Researcher: The target is a helix-turn-helix protein from Pseudomonadota, possibly just one domain of it: MVTPPHREGGQVQFIDRRVPHRSTDSRINTLLDYLQQHVPESHDFDALAQQVSMSRRTLTRHFQKSTGMSIGEWISSERIRRSQELLETTDRSVERVSEQVGFQSAITFRQAFRQKPGVSPFEWRKTFRGAVNALLHAISDRAVARRRRWLQSPSAWRVK

The starting design is a 64-residue minibinder: MKKVSEFRLYAEYNRAPRSGRPTYSLIAEFAVDGKPERVSVDSPFFGDAFTDRFVEKVREKLEE

In silico complex, binder last:
Amino acid sequence: MVTPPHREGGQVQFIDRRVPHRSTDSRINTLLDYLQQHVPESHDFDALAQQVSMSRRTLTRHFQKSTGMSIGEWISSERIRRSQELLETTDRSVERVSEQVGFQSAITFRQAFRQKPGVSPFEWRKTFRGAVNALLHAISDRAVARRRRWLQSPSAWRVK
Amino acid sequence: MKKVSEFRLYAEYNRAPRSGRPTYSLIAEFAVDGKPERVSVDSPFFGDAFTDRFVEKVREKLEE
């Protein structure tokens, strides 16, 4: 993930934390694929290194080079991204969202969320839902096809 | 009337590359008569005025 994500001609190198990027090292790509499926879980970094046939030191170096951040930072960033998705698409409490994405406490989660994206989880949910509701009303006025099932379900507003 | 489908809405947080200033984005991706379209707005603030601009921009795209 040293190379930027592929967005349509944009500032992809300035959004280089976005996945899915492919490293030139196939073992880092294998690890990223694994981590994507196991984000909420607790991770032993020695076990991760063994999983991809690297020493702990080699893994740390190659992961930083490929992604621009440590493994721990990557996991935390992905947990925050997924929490944004849950805040947008579910009514789960902030506490349950933090547990679901793998934070050990709601306090730690709120601290991380305040650092990036910089508003509270509650404010993120409230503002996003306001935008959804306003858009649904605007679309209804323009005779949009009967895709309201898509728009009425919070999951229909989601990037997978 | 044009047919709109595959509607996806999401928000992002980034930092501007030149100033380092925090930036919020609202993004809508959808298809109009099968043609993919994308609308986004950026703001340093994540609040009601921002969402109003976003909705107006989506509405304008649907009227094209």
């Amino acid at each position: 993930m040293v190379t930027p994500p592929h967005r349509e001609g944009g500032q992809v190198q300035f959004i280089d934390r976005r996945v899915p990027h492919r490293s030139t090292d196939s073992r880092i790509n294998t690890l990223l694929d694994y981590l994507q499926q196991h984000v909420p879980e607790s991770h032993d970094f020695d076990a991760l290194a063994q999983q991809v046939s690297m020493s702990r030191r080699t893994l740390t170096r190659h992961f930083q080079k490929s992604t621009g951040m440590s493994i721990g930072e990557w996991i935390s960033s992905e947990r925050i991204r997924r929490s944004q998705e849950l805040l947008e698409t579910t009514d789960r409490s902030v506490e349950r969202v933090s547990e679901q994405v793998g934070f050990q406490s709601a306090i730690t989660f709120r601290q991380a969320f305040r650092q990036k994206p910089g508003v509270s989880p509650f404010e993120w949910r409230k503002t996003f839902r306001g935008a959804v509701n306003a858009l649904l009303h605007a679309i209804s006025d323009r005779a949009v096809a009967r895709r309201r099932r898509w728009l009425q379900s919070p999951s229909a507003w989601r990037v997978k | 009337m044009k047919k709109v489908s595959e509607f996806r809405l999401y928000a992002e947080y980034n930092r501007a590359p030149r100033s380092g200033r925090p930036t919020y984005s609202l993004i809508a991706e959808f298809a109009v008569d099968g043609k993919p379209e994308r609308v986004s707005v950026d703001s340093p603030f994540f609040g009601d005025a921002f969402t109003d601009r976003f909705v107006e921009k989506v509405r304008e795209k649907l009227e094209e």

Where do they meet?

Modeller: The binder's strands and helix cover a largely hydrophobic helical surface, including the target's Trp124, Phe128 and Leu135. Target loops flank it, with Pro117 at one end and Arg142 at the other. Every structure and binding change here is a computed prediction, not a measurement.

Researcher: If the binder carried L9I, would it lose grip on the target?

Modeller: No, its predicted grip tightens, so Ile9 is carried forward. In the first strand, Leu9 touches the target's Phe128, Val132, Leu135 and Trp157. Isoleucine keeps all but Trp157, and a shift in pose brings the binder's Leu26 against Phe128. Its branching near the backbone suits strands, which may help.

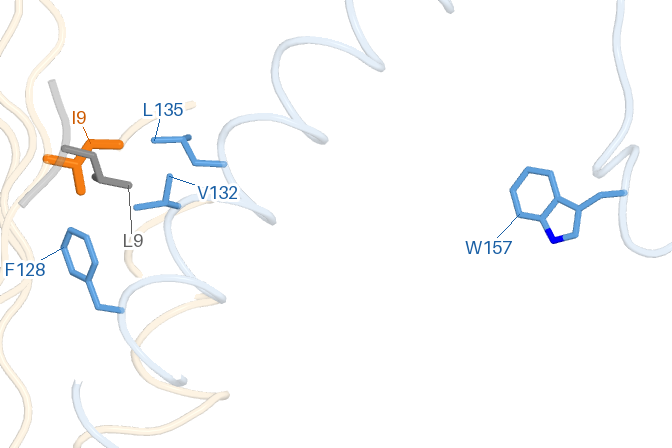
L9I beside the target's Phe128, Val132, Leu135 and Trp157, with the old side chain gray, the new one orange and target residues blue. Only one of the repeated predictions is pictured each time, with dashes for its possible hydrogen bonds; a bond that most other predictions lack is treated as absent in the text.

Researcher: Does R59K do anything to binding?

Modeller: Not really, it's predicted to be neutral, and Arg59 stays. Both long, positive side chains reach from the binder's helix to the target's Ala138, although the pose shifts.

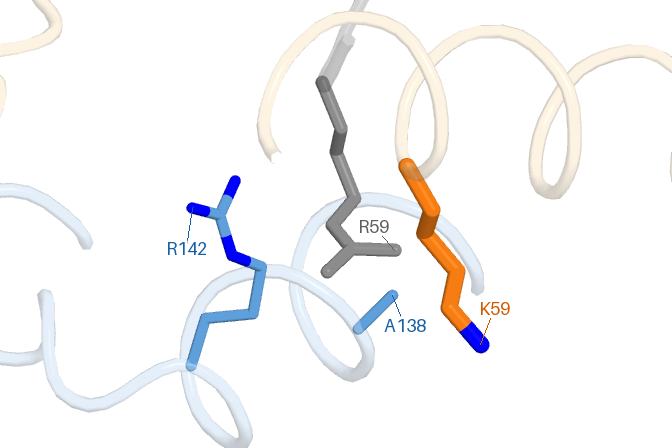
R59K with the target's Ala138 and Arg142.

Researcher: Would Y24W with E63Q be worth keeping?

Modeller: No, predicted binding declines sharply, with no reliable placement for the binder. Tyr24, in the second strand, lies against the target's Pro117 and Trp124 and hydrogen-bonds to Pro117's backbone. Glu63, in the helix, forms a salt bridge with the target's Arg142. Tryptophan lacks the hydroxyl and glutamine the charge, so either could be responsible.

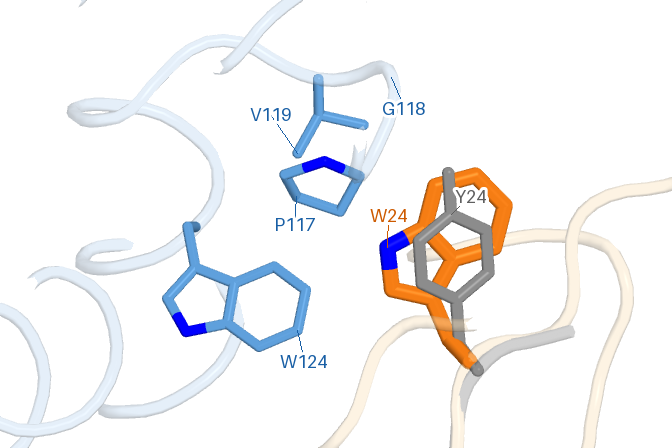
Y24W near the target's Pro117 and Trp124, with the mutant laid onto the earlier pose.

Researcher: Would you expect V55M to loosen the binder's hold?

Modeller: Yes, the modelled hold loosens. Both residues reach from the helix to the target's Ala134 and Leu135, but the pose shifts and the binder's Ile9 trades Leu135 for Ala131. The longer methionine may nudge the binder out of a close fit.

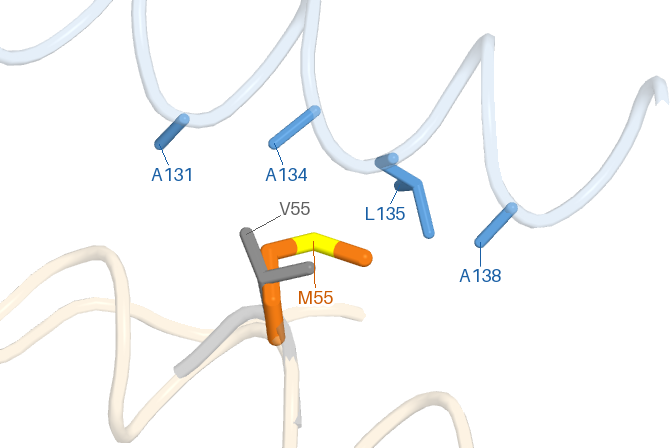
V55M near the target's Ala134 and Leu135, with the old binder laid onto the new pose.

Researcher: Up, down or flat: binding after R59D?

Modeller: Down, as predicted, and the binder's position becomes uncertain. A negative charge near the target's Arg142 looks attractive, but short aspartate may miss the Ala138 contact that arginine and lysine both make. It also tends to destabilize helices.

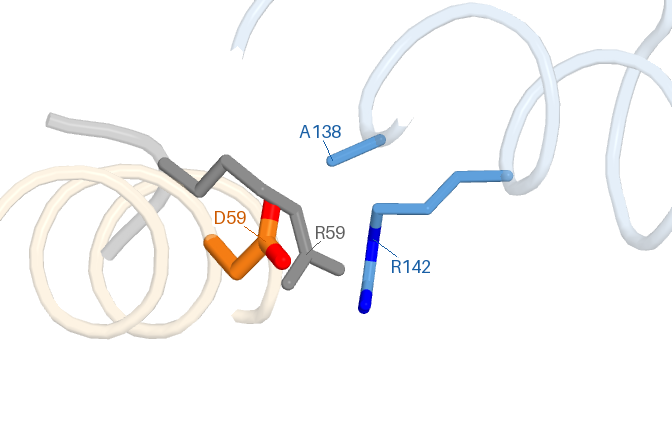
R59D with the target's Ala138 and Arg142.

Researcher: True or false: compared with the best design so far, R15Y with V58R changes binding very little.

Modeller: False; computed binding deteriorates badly, and no dependable pose emerges. Arg15, in the first strand, hydrogen-bonds to the backbone of the target's Gln115, while Val58, in the helix, touches the target's Leu135. Losing that bond or burying a charge against leucine could each hurt.

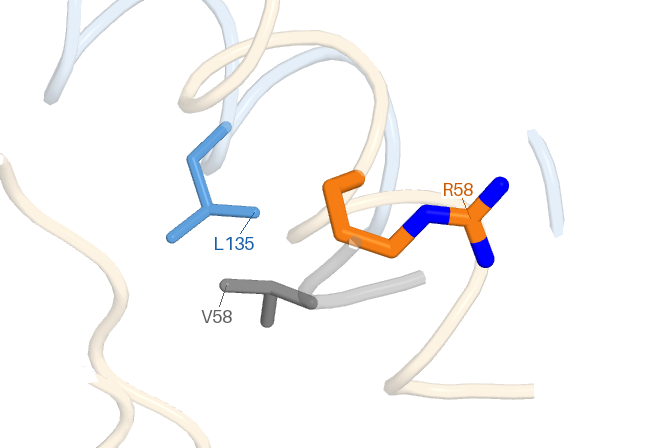
V58R beside the target's Leu135, with the mutant laid onto the earlier pose.

Researcher: Would S40R with L62I cost the binder its grip?

Modeller: No, the predicted grip tightens, and both are kept. Position 40, in the third strand, makes no consistent target contact either way. In the helix, Leu62 touches the target's Ile139, whereas Ile62 meets Arg142. As the pose shifts, the binder's Met1 and Val4 also reach Arg142, Val4 with a backbone hydrogen bond. That may explain the gain, but neither mutation can be credited alone.

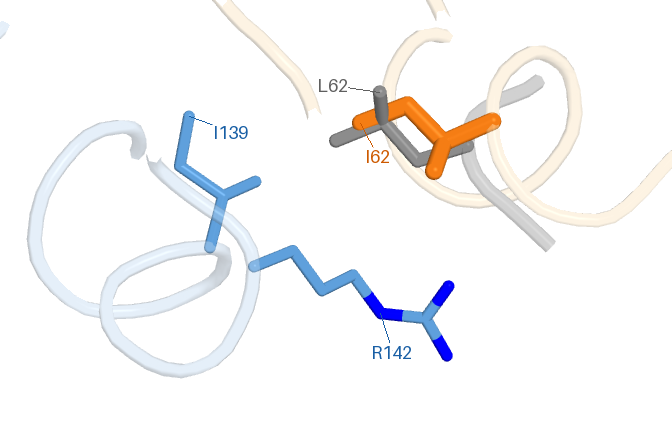
L62I with the target's Ile139 and Arg142, the old binder laid onto the new pose.

Researcher: Does Y10R with F46P affect binding at all?

Modeller: Yes, it greatly weakens predicted binding, leaving the pose unresolved. Tyr10, in the first strand, only grazes the target's Glu88 and Phe128. Phe46, in a loop, rests against the target's Val119, Trp124 and Thr127. Proline removes that aromatic ring and constrains the backbone, making it the likelier cause.

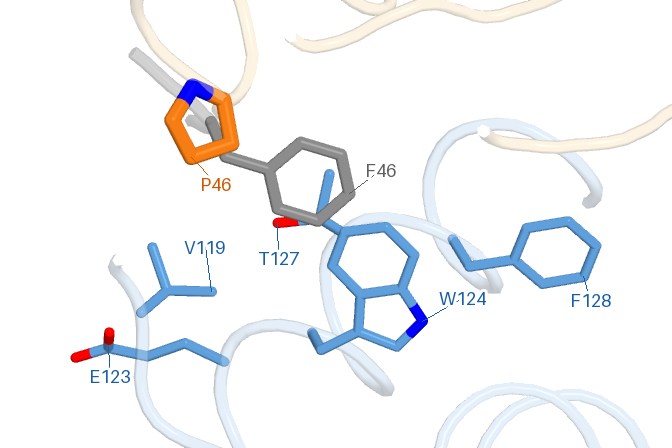
F46P near the target's Val119, Trp124 and Thr127.

Researcher: Would E6Q with Y13N be worth adopting?

Modeller: No, modelled binding declines. Glu6, in the N-terminal loop, has no lasting contact, and glutamine merely brushes the target's Arg147 and Trp150. In the first strand, Tyr13 lies against the target's Lys116 and Pro117; asparagine keeps Pro117, touches Trp124 and hydrogen-bonds to Gln84. But the pose shifts and the binder's Met1 and Val4 leave Arg142, which may outweigh the new contacts.

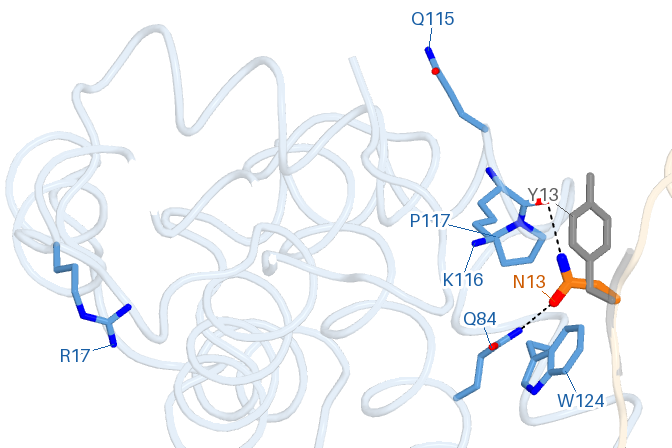
Y13N near the target's Gln84, Lys116, Pro117 and Trp124.

Researcher: Would you expect F7L to loosen the hold?

Modeller: No, the computed hold tightens, and Leu7 joins the best design so far. In the N-terminal loop, Phe7 touches the target's Leu135, Ile139 and Trp150. Leucine keeps only Leu135, but the pose adjusts and the binder's Val4 takes up Ile139. The smaller side chain may let the loop settle better.

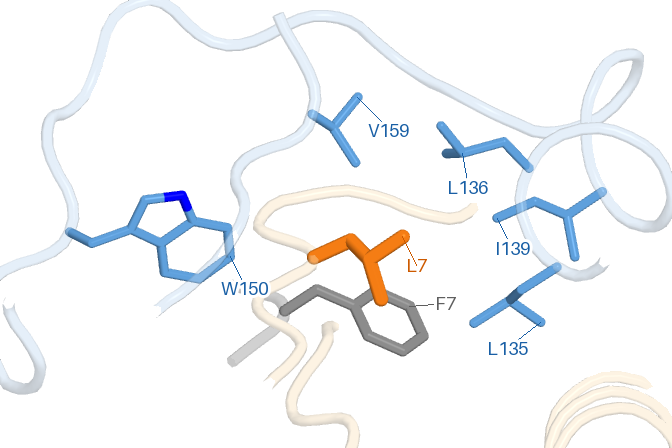
F7L near the target's Leu135, Ile139 and Trp150.

Researcher: Up, down or flat: Y10R with F46Y?

Modeller: Up, by prediction, and both are carried forward. Arg10 skims the target's Glu88 and Phe128 just as tyrosine does. Tyr46 keeps phenylalanine's contacts and adds hydrogen bonding to the backbone of the target's Trp124 and Phe128. Its hydroxyl is a plausible source of the gain, though Arg10 may contribute.

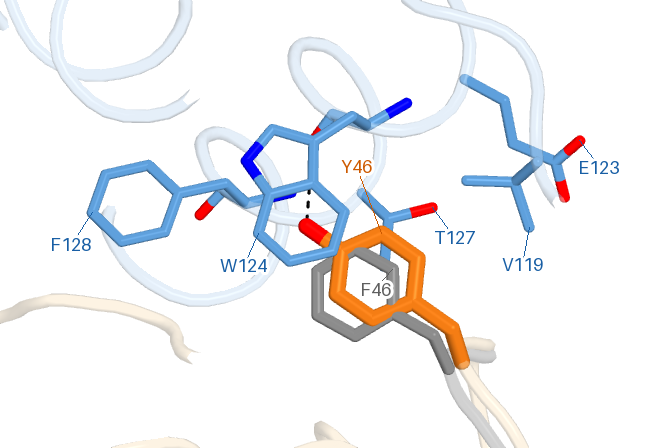
F46Y near the target's Val119, Trp124, Thr127 and Phe128.

Researcher: True or false: Y46M changes binding very little.

Modeller: False; predicted binding deteriorates. Methionine still touches the target's Val119, Trp124 and Thr127, but the hydrogen bonding goes. The binder's Leu26 also loses Phe128, and Arg59 loses Ala138. This spot seems to reward tyrosine's ring and hydroxyl beyond simple hydrophobic contact.

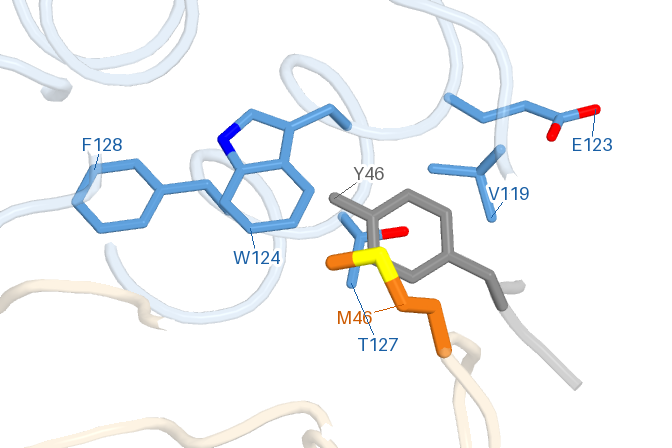
Y46M near the target's Val119, Trp124, Thr127 and Phe128.

Researcher: With V4L and Y46M together, would the binder lose grip?

Modeller: Yes, its modelled grip loosens greatly. Met46 again lacks tyrosine's hydrogen bonding. In the N-terminal loop, Leu4 keeps the target's Ile139 but loses Val4's backbone pairing with Arg142 and Val144 as the pose shifts. The drop exceeds that for Y46M alone, suggesting that leucine adds its own cost.

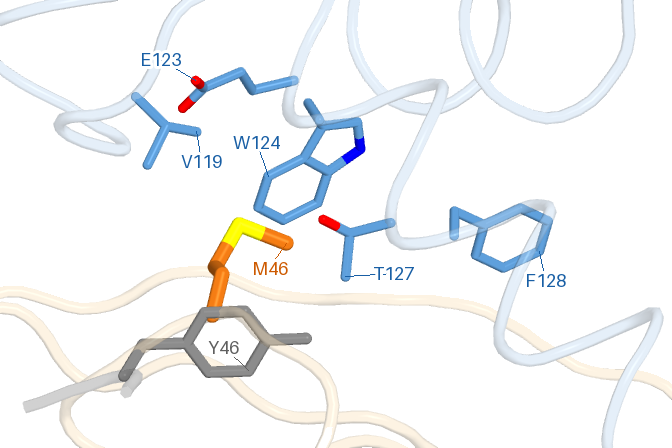
Y46M in the double mutant, near the target's Val119, Trp124, Thr127 and Phe128.

Researcher: Does Y13K with Y46P do anything to binding?

Modeller: Yes, expected binding is far weaker, with no trustworthy pose. Tyr13 now covers the target's Lys116, Pro117 and Trp124, and lysine would put like charge near Lys116. Proline strips position 46 of its ring and hydroxyl. Either could do the damage.

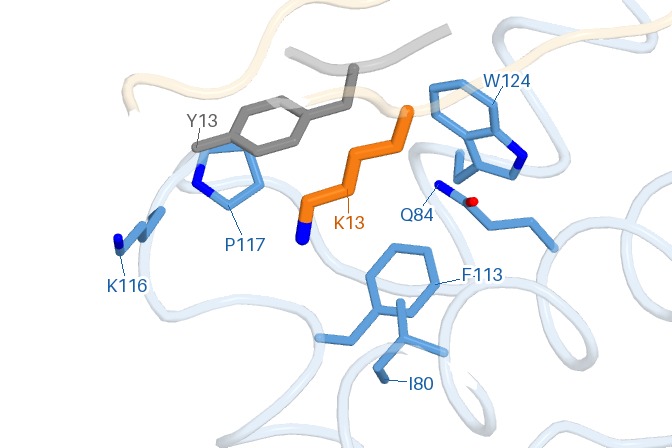
Y13K near the target's Lys116, Pro117 and Trp124.

Researcher: Would V55K be worth keeping?

Modeller: No, predicted binding falls steeply, and the binder cannot be placed with confidence. Lysine brings length and charge to valine's nonpolar spot against the target's Ala134 and Leu135. Together with methionine's result, that suggests a need for something compact and hydrophobic.

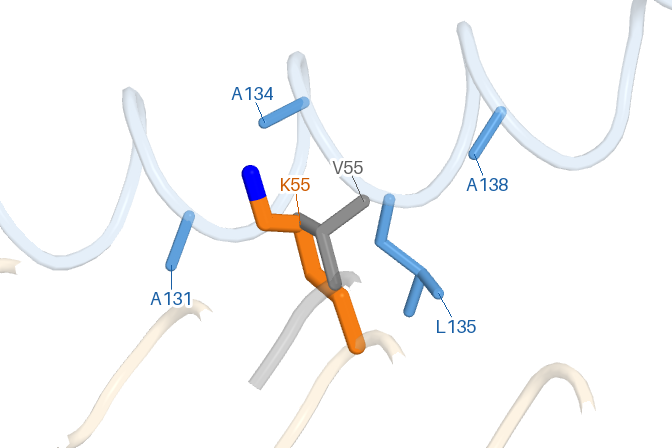
V55K near the target's Ala134 and Leu135.

Researcher: Would you expect K3M to loosen the hold?

Modeller: Yes, the predicted hold loosens. In the N-terminal loop, Lys3 lies against the target's Val144, while methionine finds no stable partner. The pose shifts, the binder's Met1 leaves Asp141 and Arg142, and Val4 loses its backbone bond to Arg142. Lysine may help position this whole segment.

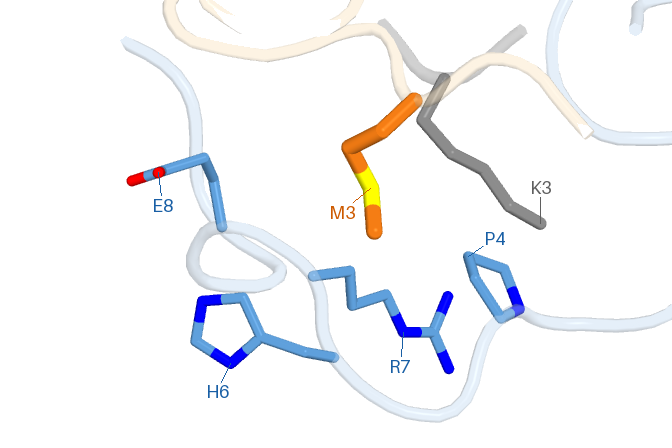
K3M with the target's Pro4, His6, Arg7 and Glu8, the old binder laid onto the new pose.

Researcher: Up, down or flat after V4D?

Modeller: Down, in the prediction. Aspartate holds neither valine's contact with the target's Ile139 nor its backbone pairing, and the binder's Met1 also comes away in the shifted pose. Charge probably suits Ile139 poorly; since leucine also loses the pairing, valine's shape may matter too.

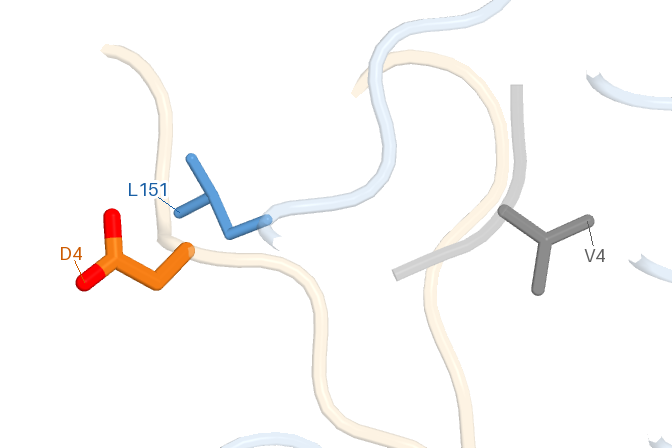
V4D with the target's Leu151, the old binder laid onto the new pose.

Researcher: True or false: G47S changes binding very little.

Modeller: False; computed binding deteriorates severely. Glycine and serine both just brush the target's Thr127, so the contacts don't explain it. Perhaps the loop carrying the binder's Tyr46 needs a backbone shape that glycine adopts more easily.

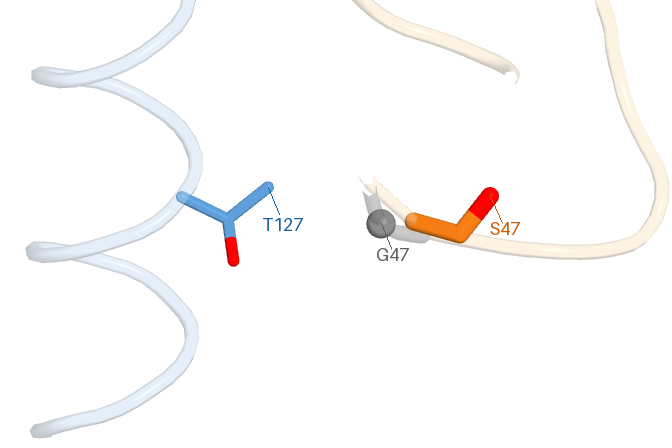
G47S beside the target's Thr127.

Researcher: Would the binder lose grip with M1D?

Modeller: Yes, its predicted grip loosens. The N-terminal Met1 lies against the target's Asp141 and Arg142. Aspartate gives up that packing and sits close to Asp141, where like charges probably repel.

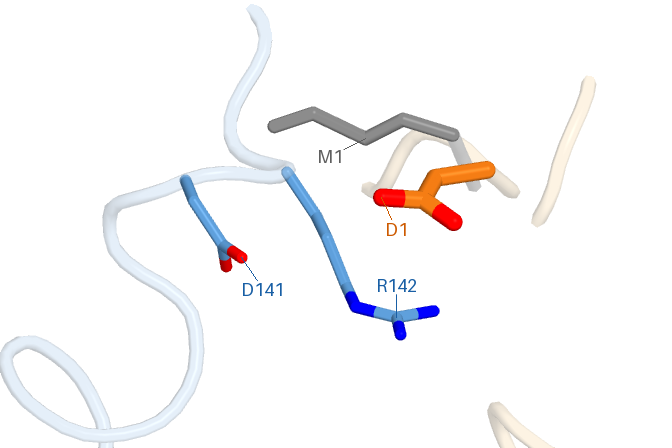
M1D with the target's Asp141 and Arg142.

Researcher: Which design is best overall?

Modeller: The one carrying F7L, L9I, Y10R, S40R, F46Y and L62I. Its interface is modelled with confidence, and its predicted binding is far better than the starting design's.

Its sequence is: MKKVSELRIRAEYNRAPRSGRPTYSLIAEFAVDGKPERVRVDSPFYGDAFTDRFVEKVREKIEE

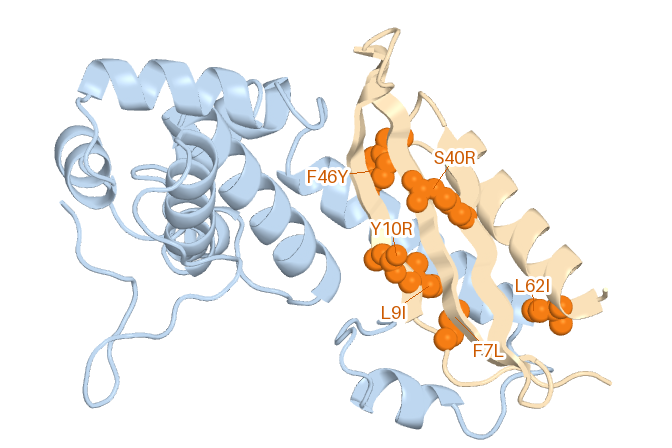
The final complex, with the target pale blue, the binder pale orange and side chains that differ from the start as orange spheres.

Researcher: What does this target want from a binder?

Modeller: The predictions favor a closely fitted hydrophobic center. Binder residues Leu7, Ile9, Val55 and Val58 surround the target's Leu135, while Ile9, Ala11 and Leu26 cover Phe128. Around the target's Pro117 and Trp124, they favor tyrosine at binder position 46, with glycine next to it, and retaining Tyr13 and Tyr24, although those are only changed in double mutants.

At the other end, they favor the binder's Met1, Lys3 and Val4 lying along the target's Asp141 to Val144, with Val4 pairing backbone to backbone. Nearby, Ile62 and Glu63 meet the target's Arg142, and binder position 59 suits a long arginine or lysine against Ala138.

They argue against extra length or charge at binder position 55, aspartate at 1, 4 or 59, methionine or probably proline at 46, and even a small side chain at 47.